# Side-chain swaps in an antibody against a DUF3509 protein

## The starting design

The starting design was an antibody Fv that sat across a largely helical face of a DUF3509 domain-containing protein from Pseudomonadaceae. All structures and binding changes described here are computational predictions, not experimental observations.

Target sequence: MDRLDQLLSDTFSPYTHHLGPARPDGGRVLTLKNAEGETVLRRVIASEHLGDARRCEEAIQTIGRDLAVQEGRIGEEVIQALRQRAAQVLNYDA

Starting design: VH: QVQLQESGPGLVKPSQTLSLTCSFSGFSISNSRYKVGWIRQPSGKGLEWLAHIFSNGNTYYNPSLKSRLTISKDTSKNQVSLKITSVTAADTAVYFCARILVFKQYLDSWGQGTLVTVSS VL: DIQMTQSTSSLSASVGDRVTITCRASQSIGEFLNWYQQKPGKAVKLLIYWASKLQSGVPSRFSGSGSGTDYTLTISSLQQEDFATYFCQQASLRSTTFGQGTKLEIK

Structure prediction before any mutation:
Amino acid sequence: MDRLDQLLSDTFSPYTHHLGPARPDGGRVLTLKNAEGETVLRRVIASEHLGDARRCEEAIQTIGRDLAVQEGRIGEEVIQALRQRAAQVLNYDA
Amino acid sequence: QVQLQESGPGLVKPSQTLSLTCSFSGFSISNSRYKVGWIRQPSGKGLEWLAHIFSNGNTYYNPSLKSRLTISKDTSKNQVSLKITSVTAADTAVYFCARILVFKQYLDSWGQGTLVTVSS
Amino acid sequence: DIQMTQSTSSLSASVGDRVTITCRASQSIGEFLNWYQQKPGKAVKLLIYWASKLQSGVPSRFSGSGSGTDYTLTISSLQQEDFATYFCQQASLRSTTFGQGTKLEIK
């Protein structure tokens, strides 16, 4: 089993991950998809990180941090939309 | 209302196997956003990470202790267990389990700890 | 393997003091560093994550800073309840390492 693929599965489940082929610069694109098949994140992992186990792990940790920040922002946007709908209902009933 | 609680034997004789269980509530080990880990602290000393287990069952161990450690989970009981073989006095410590957030990589909830003494 | 060093094992201070606790990593850790508070008889408590982010419910007198290999925890005005042992932790996906701890004692 590919050690990189295992680390990606450990880290990003339940998202599905795809690590694309090497680009001309040696980097590879990581794509994460949700259960609906929608892409939620794309990031390049640089060639020099891919060639070093510690640097690779750190790159993956950084992507995980980015995903956590993105999820927090999206959650805030949903809450704000629900507040706007609740305010409309209260005004309509009032 | 995440809670974790360690249970163990209290006293273990040298050369025996130490078995610990972490029971928790407020989350499921089947949730891939979490892993559960074990940390120990000998009296008057620092914290030493022992092992953790992902929701998919993959395990990682402290390299200095790897040959003696086994971490496992029981999803139906919402429990994680640790075994340490061939114990010596150096294994006397307070043992903690904790929930680890996979994306954030920190231990956000700890058990209160359970003391294990290795003595003949 | 990454070693975390807290060079000060014990520190004496008075209520109201500004206290700084340091932590050094044996190699760069990309700000994946957390701080924990431990008191006897109580569960260990996360204070700071990602070097500088304050955990929810932690008083604002706590702050963290640093990058690369050098990190600090600061308590701007020490309170009675802050006397405890403080640990830094290098956070990794497959492993983790704690510092030895710094015990903060009343002067």

Residues are numbered sequentially along each chain, not by an antibody convention.

Heavy-chain Phe54, Asn56, Asn58 and Tyr60, in CDR-H2, gathered around target Asp10, while CDR-H3 laid heavy-chain Phe103 against target Phe12, Tyr15, Gly64 and Leu67. The light chain followed the helix bearing target Glu57, Gln61 and Arg65. Each trial was compared with the best design up to that point, called the parent.

## Trial 1: heavy-chain Val102Ser

Heavy-chain Val102, in CDR-H3, rested against target Thr11 and was swapped for serine. Predicted affinity was higher, and the variant became the parent.

The serine hydrogen-bonded to the backbone of target Asp10 and Thr11. Heavy-chain Phe103 also reached Thr11, while light-chain contacts with target Arg54 and Val69 lapsed. A hydroxyl probably suited this exposed backbone better than valine's methyl groups, which cannot hydrogen-bond.

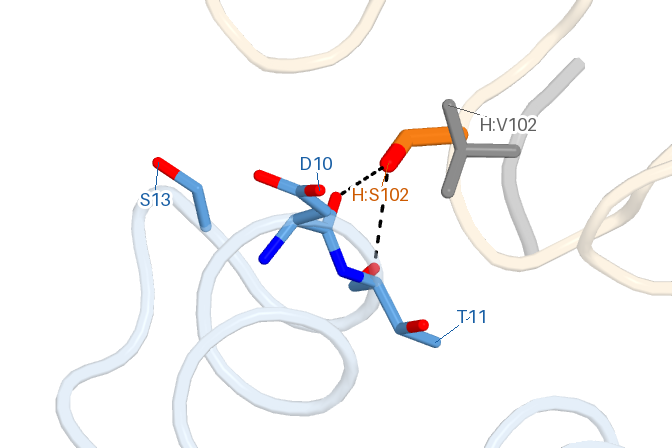
Heavy-chain Val102Ser, with the old side chain in gray, the new one in orange, and target Asp10, Thr11 and Ser13 in blue. The close-ups each come from a single predicted structure, whose polar contacts are dashed; a bond that most other predictions lack is treated as absent in the text.

## Trial 2: heavy-chain Phe54Ser/Phe103Met

Heavy-chain Phe54, which lay against target Asp10, became serine. Heavy-chain Phe103, then touching target Thr11, Gly64, Leu67, Ala68 and Glu71, became methionine. The pair ranked higher and was carried forward.

Ser54 added a hydrogen bond to Asp10, and Met103 settled against target Phe12, Gly64 and Leu67. Heavy-chain Asn56 gained a hydrogen bond to target Ser9, although heavy-chain Arg33 lost its salt bridge to target Glu71. A hydroxyl beside a carboxylate and a flexible chain on a nonpolar patch were both plausible gains, but their contributions could not be separated.

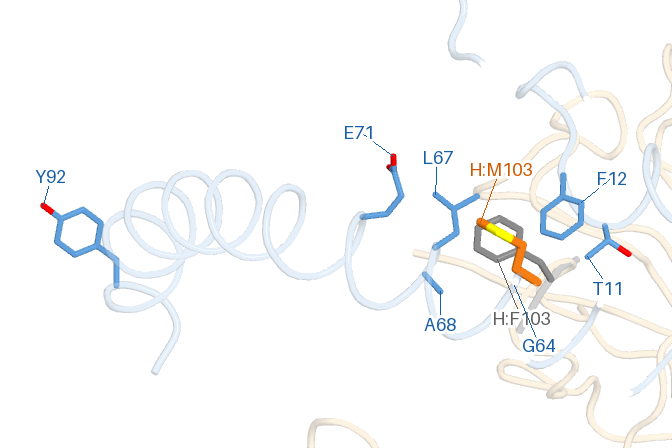
Heavy-chain Phe103Met among target residues including Phe12, Gly64, Leu67 and Ala68.

## Trial 3: heavy-chain Met103His

Histidine replaced heavy-chain Met103 on the patch formed by target Phe12, Gly64 and Leu67. This variant ranked far lower, so methionine stayed.

No reliable bound arrangement emerged. The patch had accommodated both phenylalanine and methionine, which suggested that the difficulty lay in histidine's polarity more than in its ring.

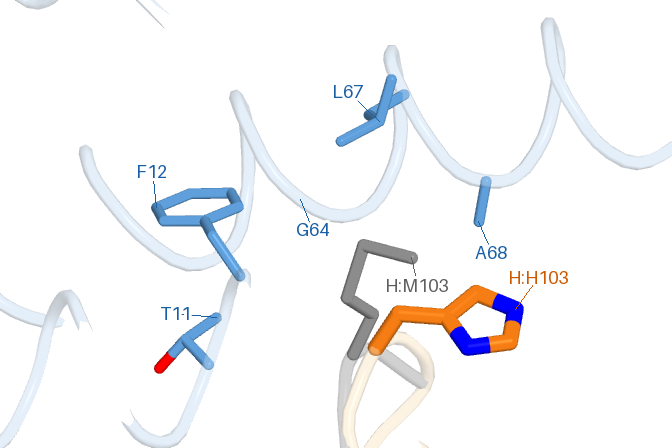
Heavy-chain Met103His, superimposed on the parent's pose, with target Phe12, Gly64 and Leu67.

## Trial 4: heavy-chain Ser102Met

Heavy-chain Ser102, which in this parent only grazed target Asp10 and Thr11, was changed to methionine. Predicted affinity was much lower, and the swap was dropped.

The variant could not be placed on the target with confidence. Methionine, like the earlier valine, has no side-chain hydrogen-bond donor and may have been a poor neighbour for the target backbone.

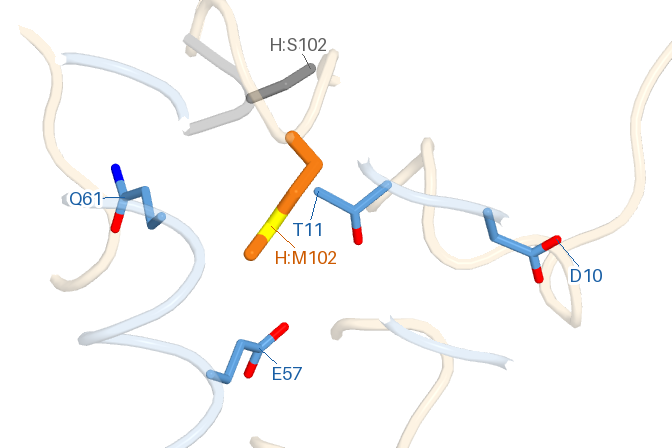
Heavy-chain Ser102Met with target Asp10, Thr11, Glu57 and Gln61.

## Trial 5: heavy-chain Asn58Ser/Met103Phe

Serine replaced heavy-chain Asn58, which touched target Gln6 and hydrogen-bonded to Asp10. Heavy-chain Met103, against target Phe12, Gly64 and Leu67, reverted to phenylalanine. The combination ranked far lower than the parent and was set aside.

Its binding geometry was uncertain. Because phenylalanine had occupied position 103 in earlier designs, one possibility was that the shorter serine could not reach Asp10, but neither swap was tested alone.

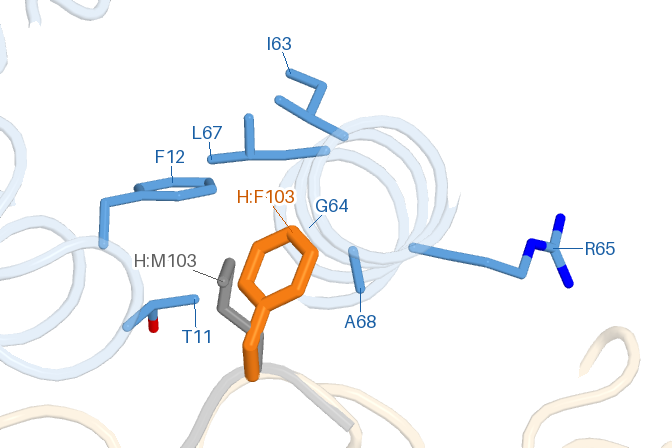
Heavy-chain Met103Phe, overlaid on the parent's pose, near target Phe12, Gly64, Leu67 and Ala68.

## Trial 6: heavy-chain Ser32Met/light-chain Leu93Val

Heavy-chain Ser32, a CDR-H1 residue hydrogen-bonded to target Ser13, became methionine. Light-chain Leu93, a CDR-L3 residue nestled among target Leu7, Glu57, Ile60 and Gln61, became valine. Together they gave a much lower predicted affinity, and neither was kept.

There was no dependable model of the complex. Methionine removed a hydrogen-bonding hydroxyl, and valine shortened a well-packed side chain, so either or both could have been responsible.

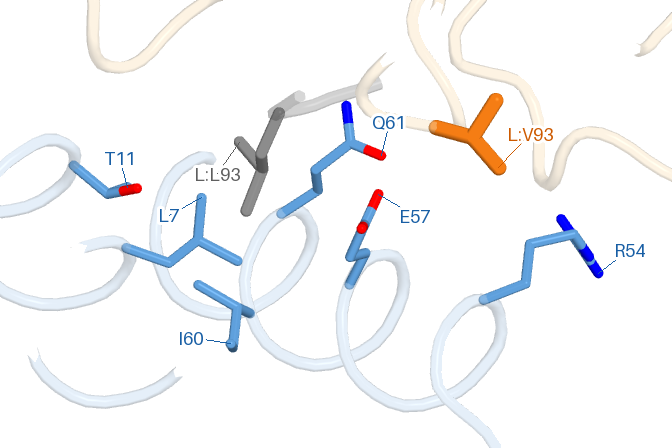
Light-chain Leu93Val, placed in the parent's pose, with target Leu7, Glu57, Ile60 and Gln61.

## Trial 7: heavy-chain Tyr60Phe

Heavy-chain Tyr60 both leaned on target Asp10 and hydrogen-bonded to it. Swapping it for phenylalanine removed only the hydroxyl. The variant ranked far lower, leaving the parent in place.

The ring still touched Asp10, but its hydrogen bond was gone. Heavy-chain Ser54 also lost its packing against Asp10, and heavy-chain Asn56 its bond to target Ser9. The hydroxyl therefore appeared to support the surrounding polar network as well as making a bond of its own.

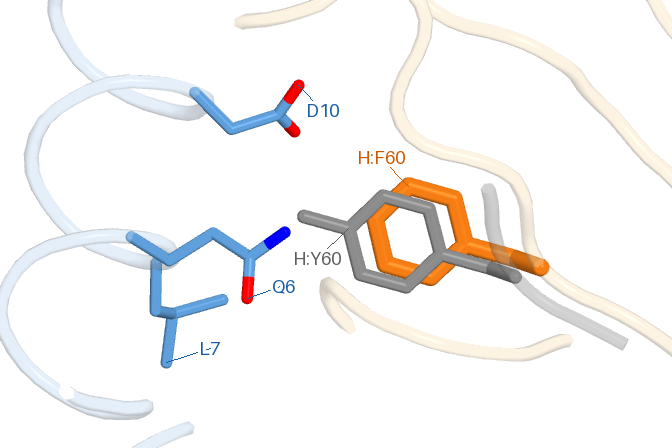
Heavy-chain Tyr60Phe beside target Gln6, Leu7 and Asp10.

## Trial 8: heavy-chain Tyr60Glu

The same heavy-chain Tyr60, partner to target Asp10, was next swapped for glutamate. Predicted affinity was far lower, and tyrosine was retained.

The prediction did not settle on a credible pose. Glutamate would have replaced a hydrogen-bond donor with a negative charge, which probably repelled the Asp10 carboxylate.

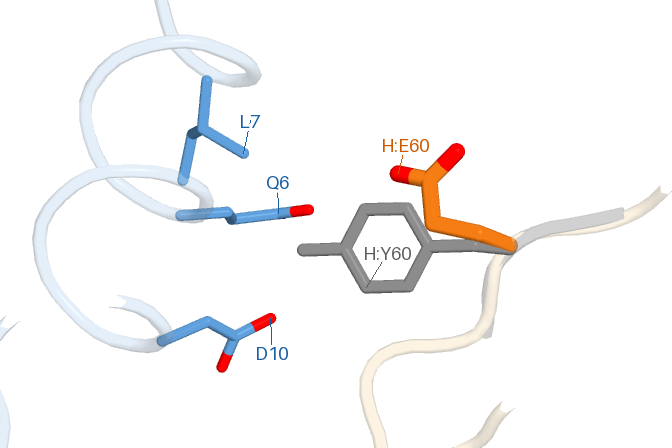
Heavy-chain Tyr60Glu, superimposed on the parent's pose, with target Gln6, Leu7 and Asp10.

## Trial 9: heavy-chain Ser54Tyr

Tyrosine took the place of heavy-chain Ser54, which contacted and hydrogen-bonded to target Asp10. The result ranked much lower and was not carried forward.

Like the original phenylalanine, tyrosine lay against Asp10 without hydrogen-bonding to it. Heavy-chain Asn56 lost its bond to target Ser9, and the light chain gained contacts with target Arg54 and Thr11 while losing touch with Ala68. The ring probably held its hydroxyl too far out to do serine's job.

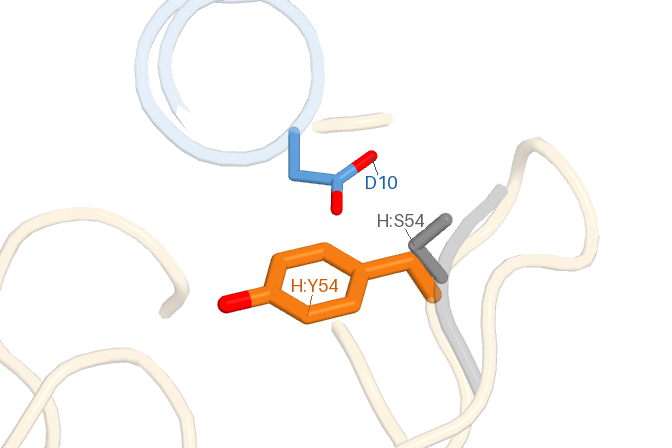
Heavy-chain Ser54Tyr next to target Asp10.

## Trial 10: light-chain Arg94Pro

Light-chain Arg94, in CDR-L3, touched target Leu7 and formed a salt bridge with target Glu57. With proline in its place, predicted affinity was far lower, so the parent stood.

No trustworthy contacts could be assigned. Proline cannot form the salt bridge, lacks a backbone NH and restricts loop shape, and any of these effects might have mattered.

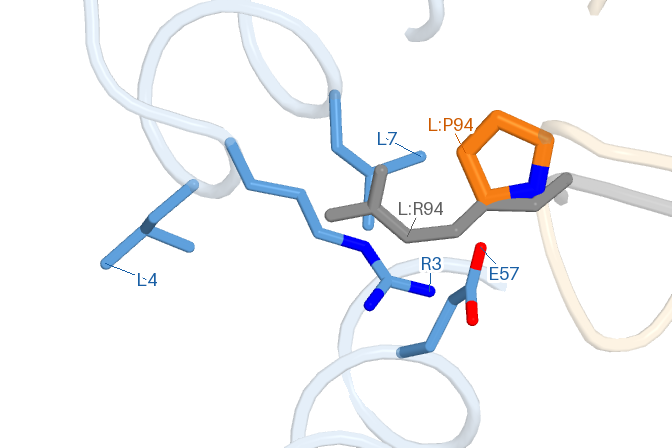
Light-chain Arg94Pro with target Arg3, Leu4, Leu7 and Glu57.

## Trial 11: heavy-chain Tyr60Ile/light-chain Ile29Val

Heavy-chain Tyr60, bonded to target Asp10, became isoleucine, while light-chain Ile29, in CDR-L1 at the fringe of target Arg54 and Glu58, became valine. This variant ranked far lower and was discarded.

Its position on the target was unresolved. Loss of the tyrosine hydroxyl could have been enough, judging from trial 7, but the effect of the light-chain swap remained unknown.

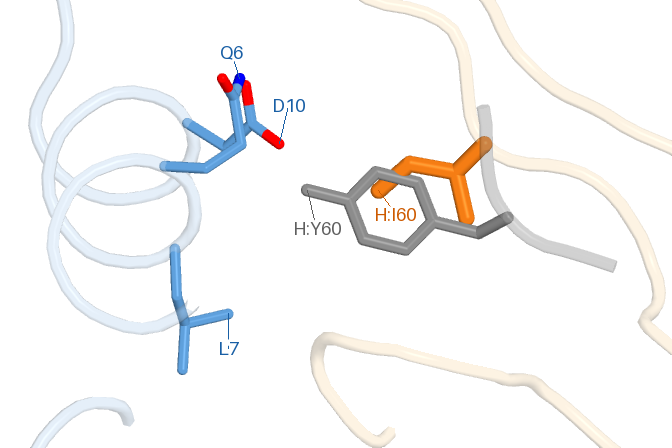
Heavy-chain Tyr60Ile near target Gln6, Leu7 and Asp10.

## Trial 12: heavy-chain Ser102Lys

Lysine was introduced at heavy-chain Ser102, which brushed target Asp10 and Thr11. Predicted affinity was lower, and serine remained.

The lysine hydrogen-bonded to the backbone of target Asp10 and Ser13 and rested on Thr11. However, heavy-chain Asn56 and Asn58 lost their bonds to target Ser9 and Asp10, respectively. Donating hydrogen bonds may have let lysine fare better than methionine, while its length seemed to disturb the neighbouring CDR-H2 contacts.

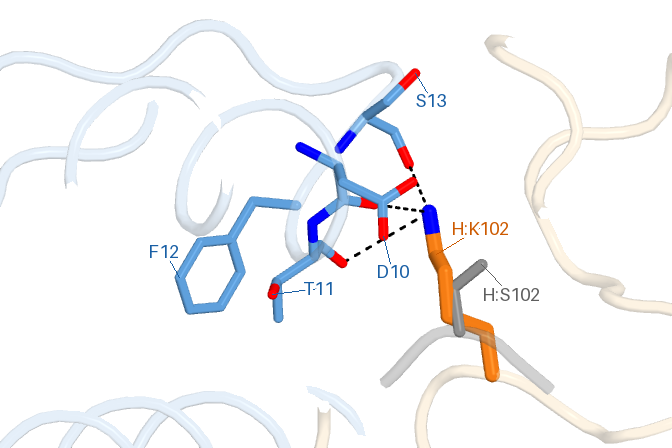
Heavy-chain Ser102Lys alongside target Asp10, Thr11, Phe12 and Ser13.

## Trial 13: heavy-chain Lys104Val/light-chain Phe32Asp

Heavy-chain Lys104, in CDR-H3 against target Ala68, became valine. Light-chain Phe32, in CDR-L1 across target Gln61, Thr62 and Arg65, became aspartate. The pair ranked lower and was not adopted.

Val104 made only glancing contact with the target. Asp32 still touched Gln61, and both it and light-chain Glu31 formed salt bridges with Arg65, while light-chain Gln27 lost its hydrogen bond to target Arg54. Salt bridges must compete with water and may not have repaid the lost packing, though the cost could not be assigned to either swap.

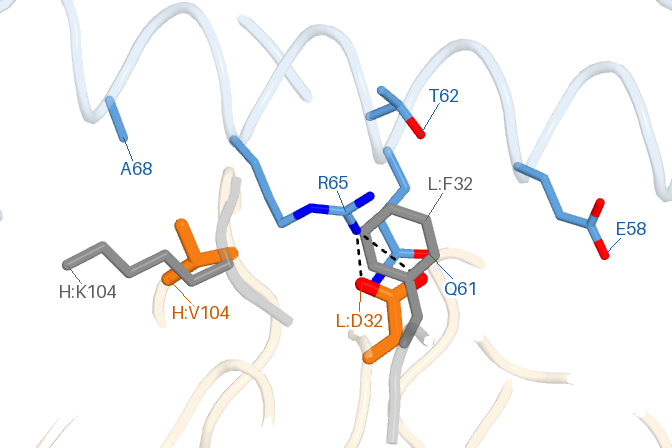
Light-chain Phe32Asp and heavy-chain Lys104Val with target Glu58, Gln61, Thr62, Arg65 and Ala68.

## Trial 14: light-chain Gly30Arg

Light-chain Gly30, in CDR-L1, hydrogen-bonded through its backbone to target Glu58 and was swapped for arginine. A much lower predicted affinity followed, and glycine was kept.

No convincing complex was obtained, despite the opposite charges of arginine and Glu58. The site may have lacked room for a large side chain, or the loop may have needed backbone angles that glycine adopts most easily.

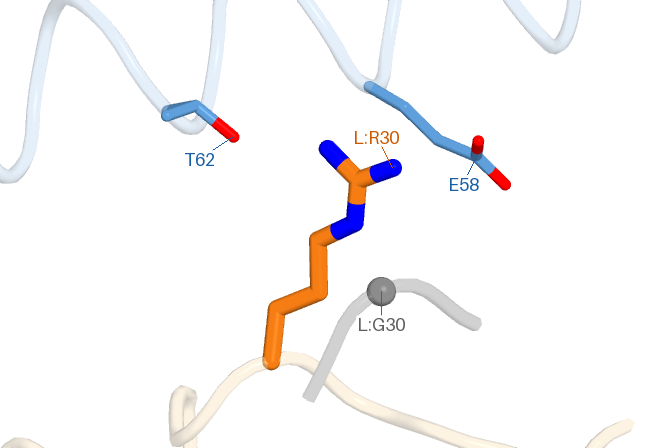
Light-chain Gly30Arg beside target Glu58 and Thr62.

## Trial 15: heavy-chain Leu107Ile

Heavy-chain Leu107, a CDR-H3 residue with no persistent target contact, was swapped for isoleucine. The variant ranked higher and became the parent.

Ile107 had no lasting contact either, but heavy-chain Arg33 now touched target Pro14, and heavy-chain Met103 extended to target Ala68. The altered branching may have adjusted the loop, although no direct contact explained the result.

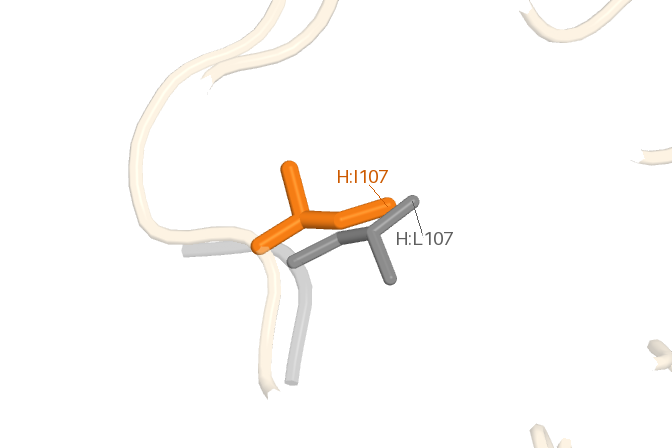
Heavy-chain Leu107Ile, with no target residue near enough to be shown.

## Trial 16: heavy-chain Asn56Tyr

Heavy-chain Asn56, hydrogen-bonded to target Ser9 and Asp10, was replaced by tyrosine. Predicted affinity was far lower than the parent's, and the swap was rejected.

The bound structure could not be predicted reliably. A bulky ring probably could not reproduce the close hydrogen bonds of the compact amide.

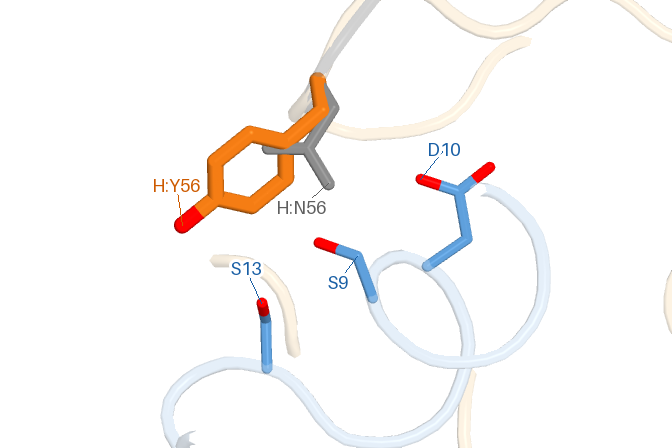
Heavy-chain Asn56Tyr, overlaid on the parent's pose, with target Ser9, Asp10 and Ser13.

## The final design

The best design came from trial 15 and carried heavy-chain Phe54Ser/Val102Ser/Phe103Met/Leu107Ile, with the light chain unchanged. It ranked far higher than the start, and its interface was predicted with moderate confidence.

Final design: VH: QVQLQESGPGLVKPSQTLSLTCSFSGFSISNSRYKVGWIRQPSGKGLEWLAHISSNGNTYYNPSLKSRLTISKDTSKNQVSLKITSVTAADTAVYFCARILSMKQYIDSWGQGTLVTVSS VL: DIQMTQSTSSLSASVGDRVTITCRASQSIGEFLNWYQQKPGKAVKLLIYWASKLQSGVPSRFSGSGSGTDYTLTISSLQQEDFATYFCQQASLRSTTFGQGTKLEIK

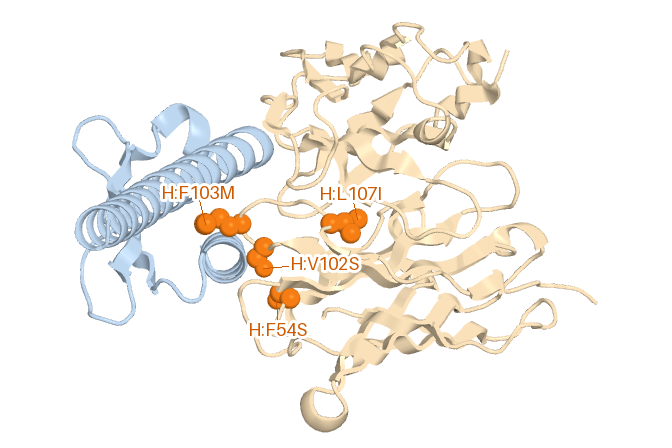
The whole final complex, with the target in pale blue, the binder in pale orange and the side chains that differ from the start as orange spheres.

## What this target wants from a binder

The predictions favored surrounding target Asp10 with hydrogen-bond donors of suitable reach: heavy-chain Ser54, Asn56, Asn58 and Tyr60. They also favored small, polar heavy-chain Ser102 beside the target backbone, and nonpolar heavy-chain Met103 on the patch of target Phe12, Gly64, Leu67 and Ala68. Away from the interface, isoleucine was preferred to leucine at heavy-chain position 107.

In the light chain, the favored design kept Leu93 against target Leu7 and Ile60, positively charged Arg94 paired with target Glu57, aromatic Phe32 over target Gln61 and Arg65, and glycine at position 30. Support for light-chain Leu93 and Phe32, as for heavy-chain Asn58, was less direct because they were changed only in paired swaps.

The predictions argued against removing the hydroxyl of heavy-chain Tyr60, placing an acid beside target Asp10, or putting tyrosine at heavy-chain position 54 or 56. Long side chains at heavy-chain 102, histidine at heavy-chain 103, arginine at light-chain 30 and proline at light-chain 94 were likewise disfavored.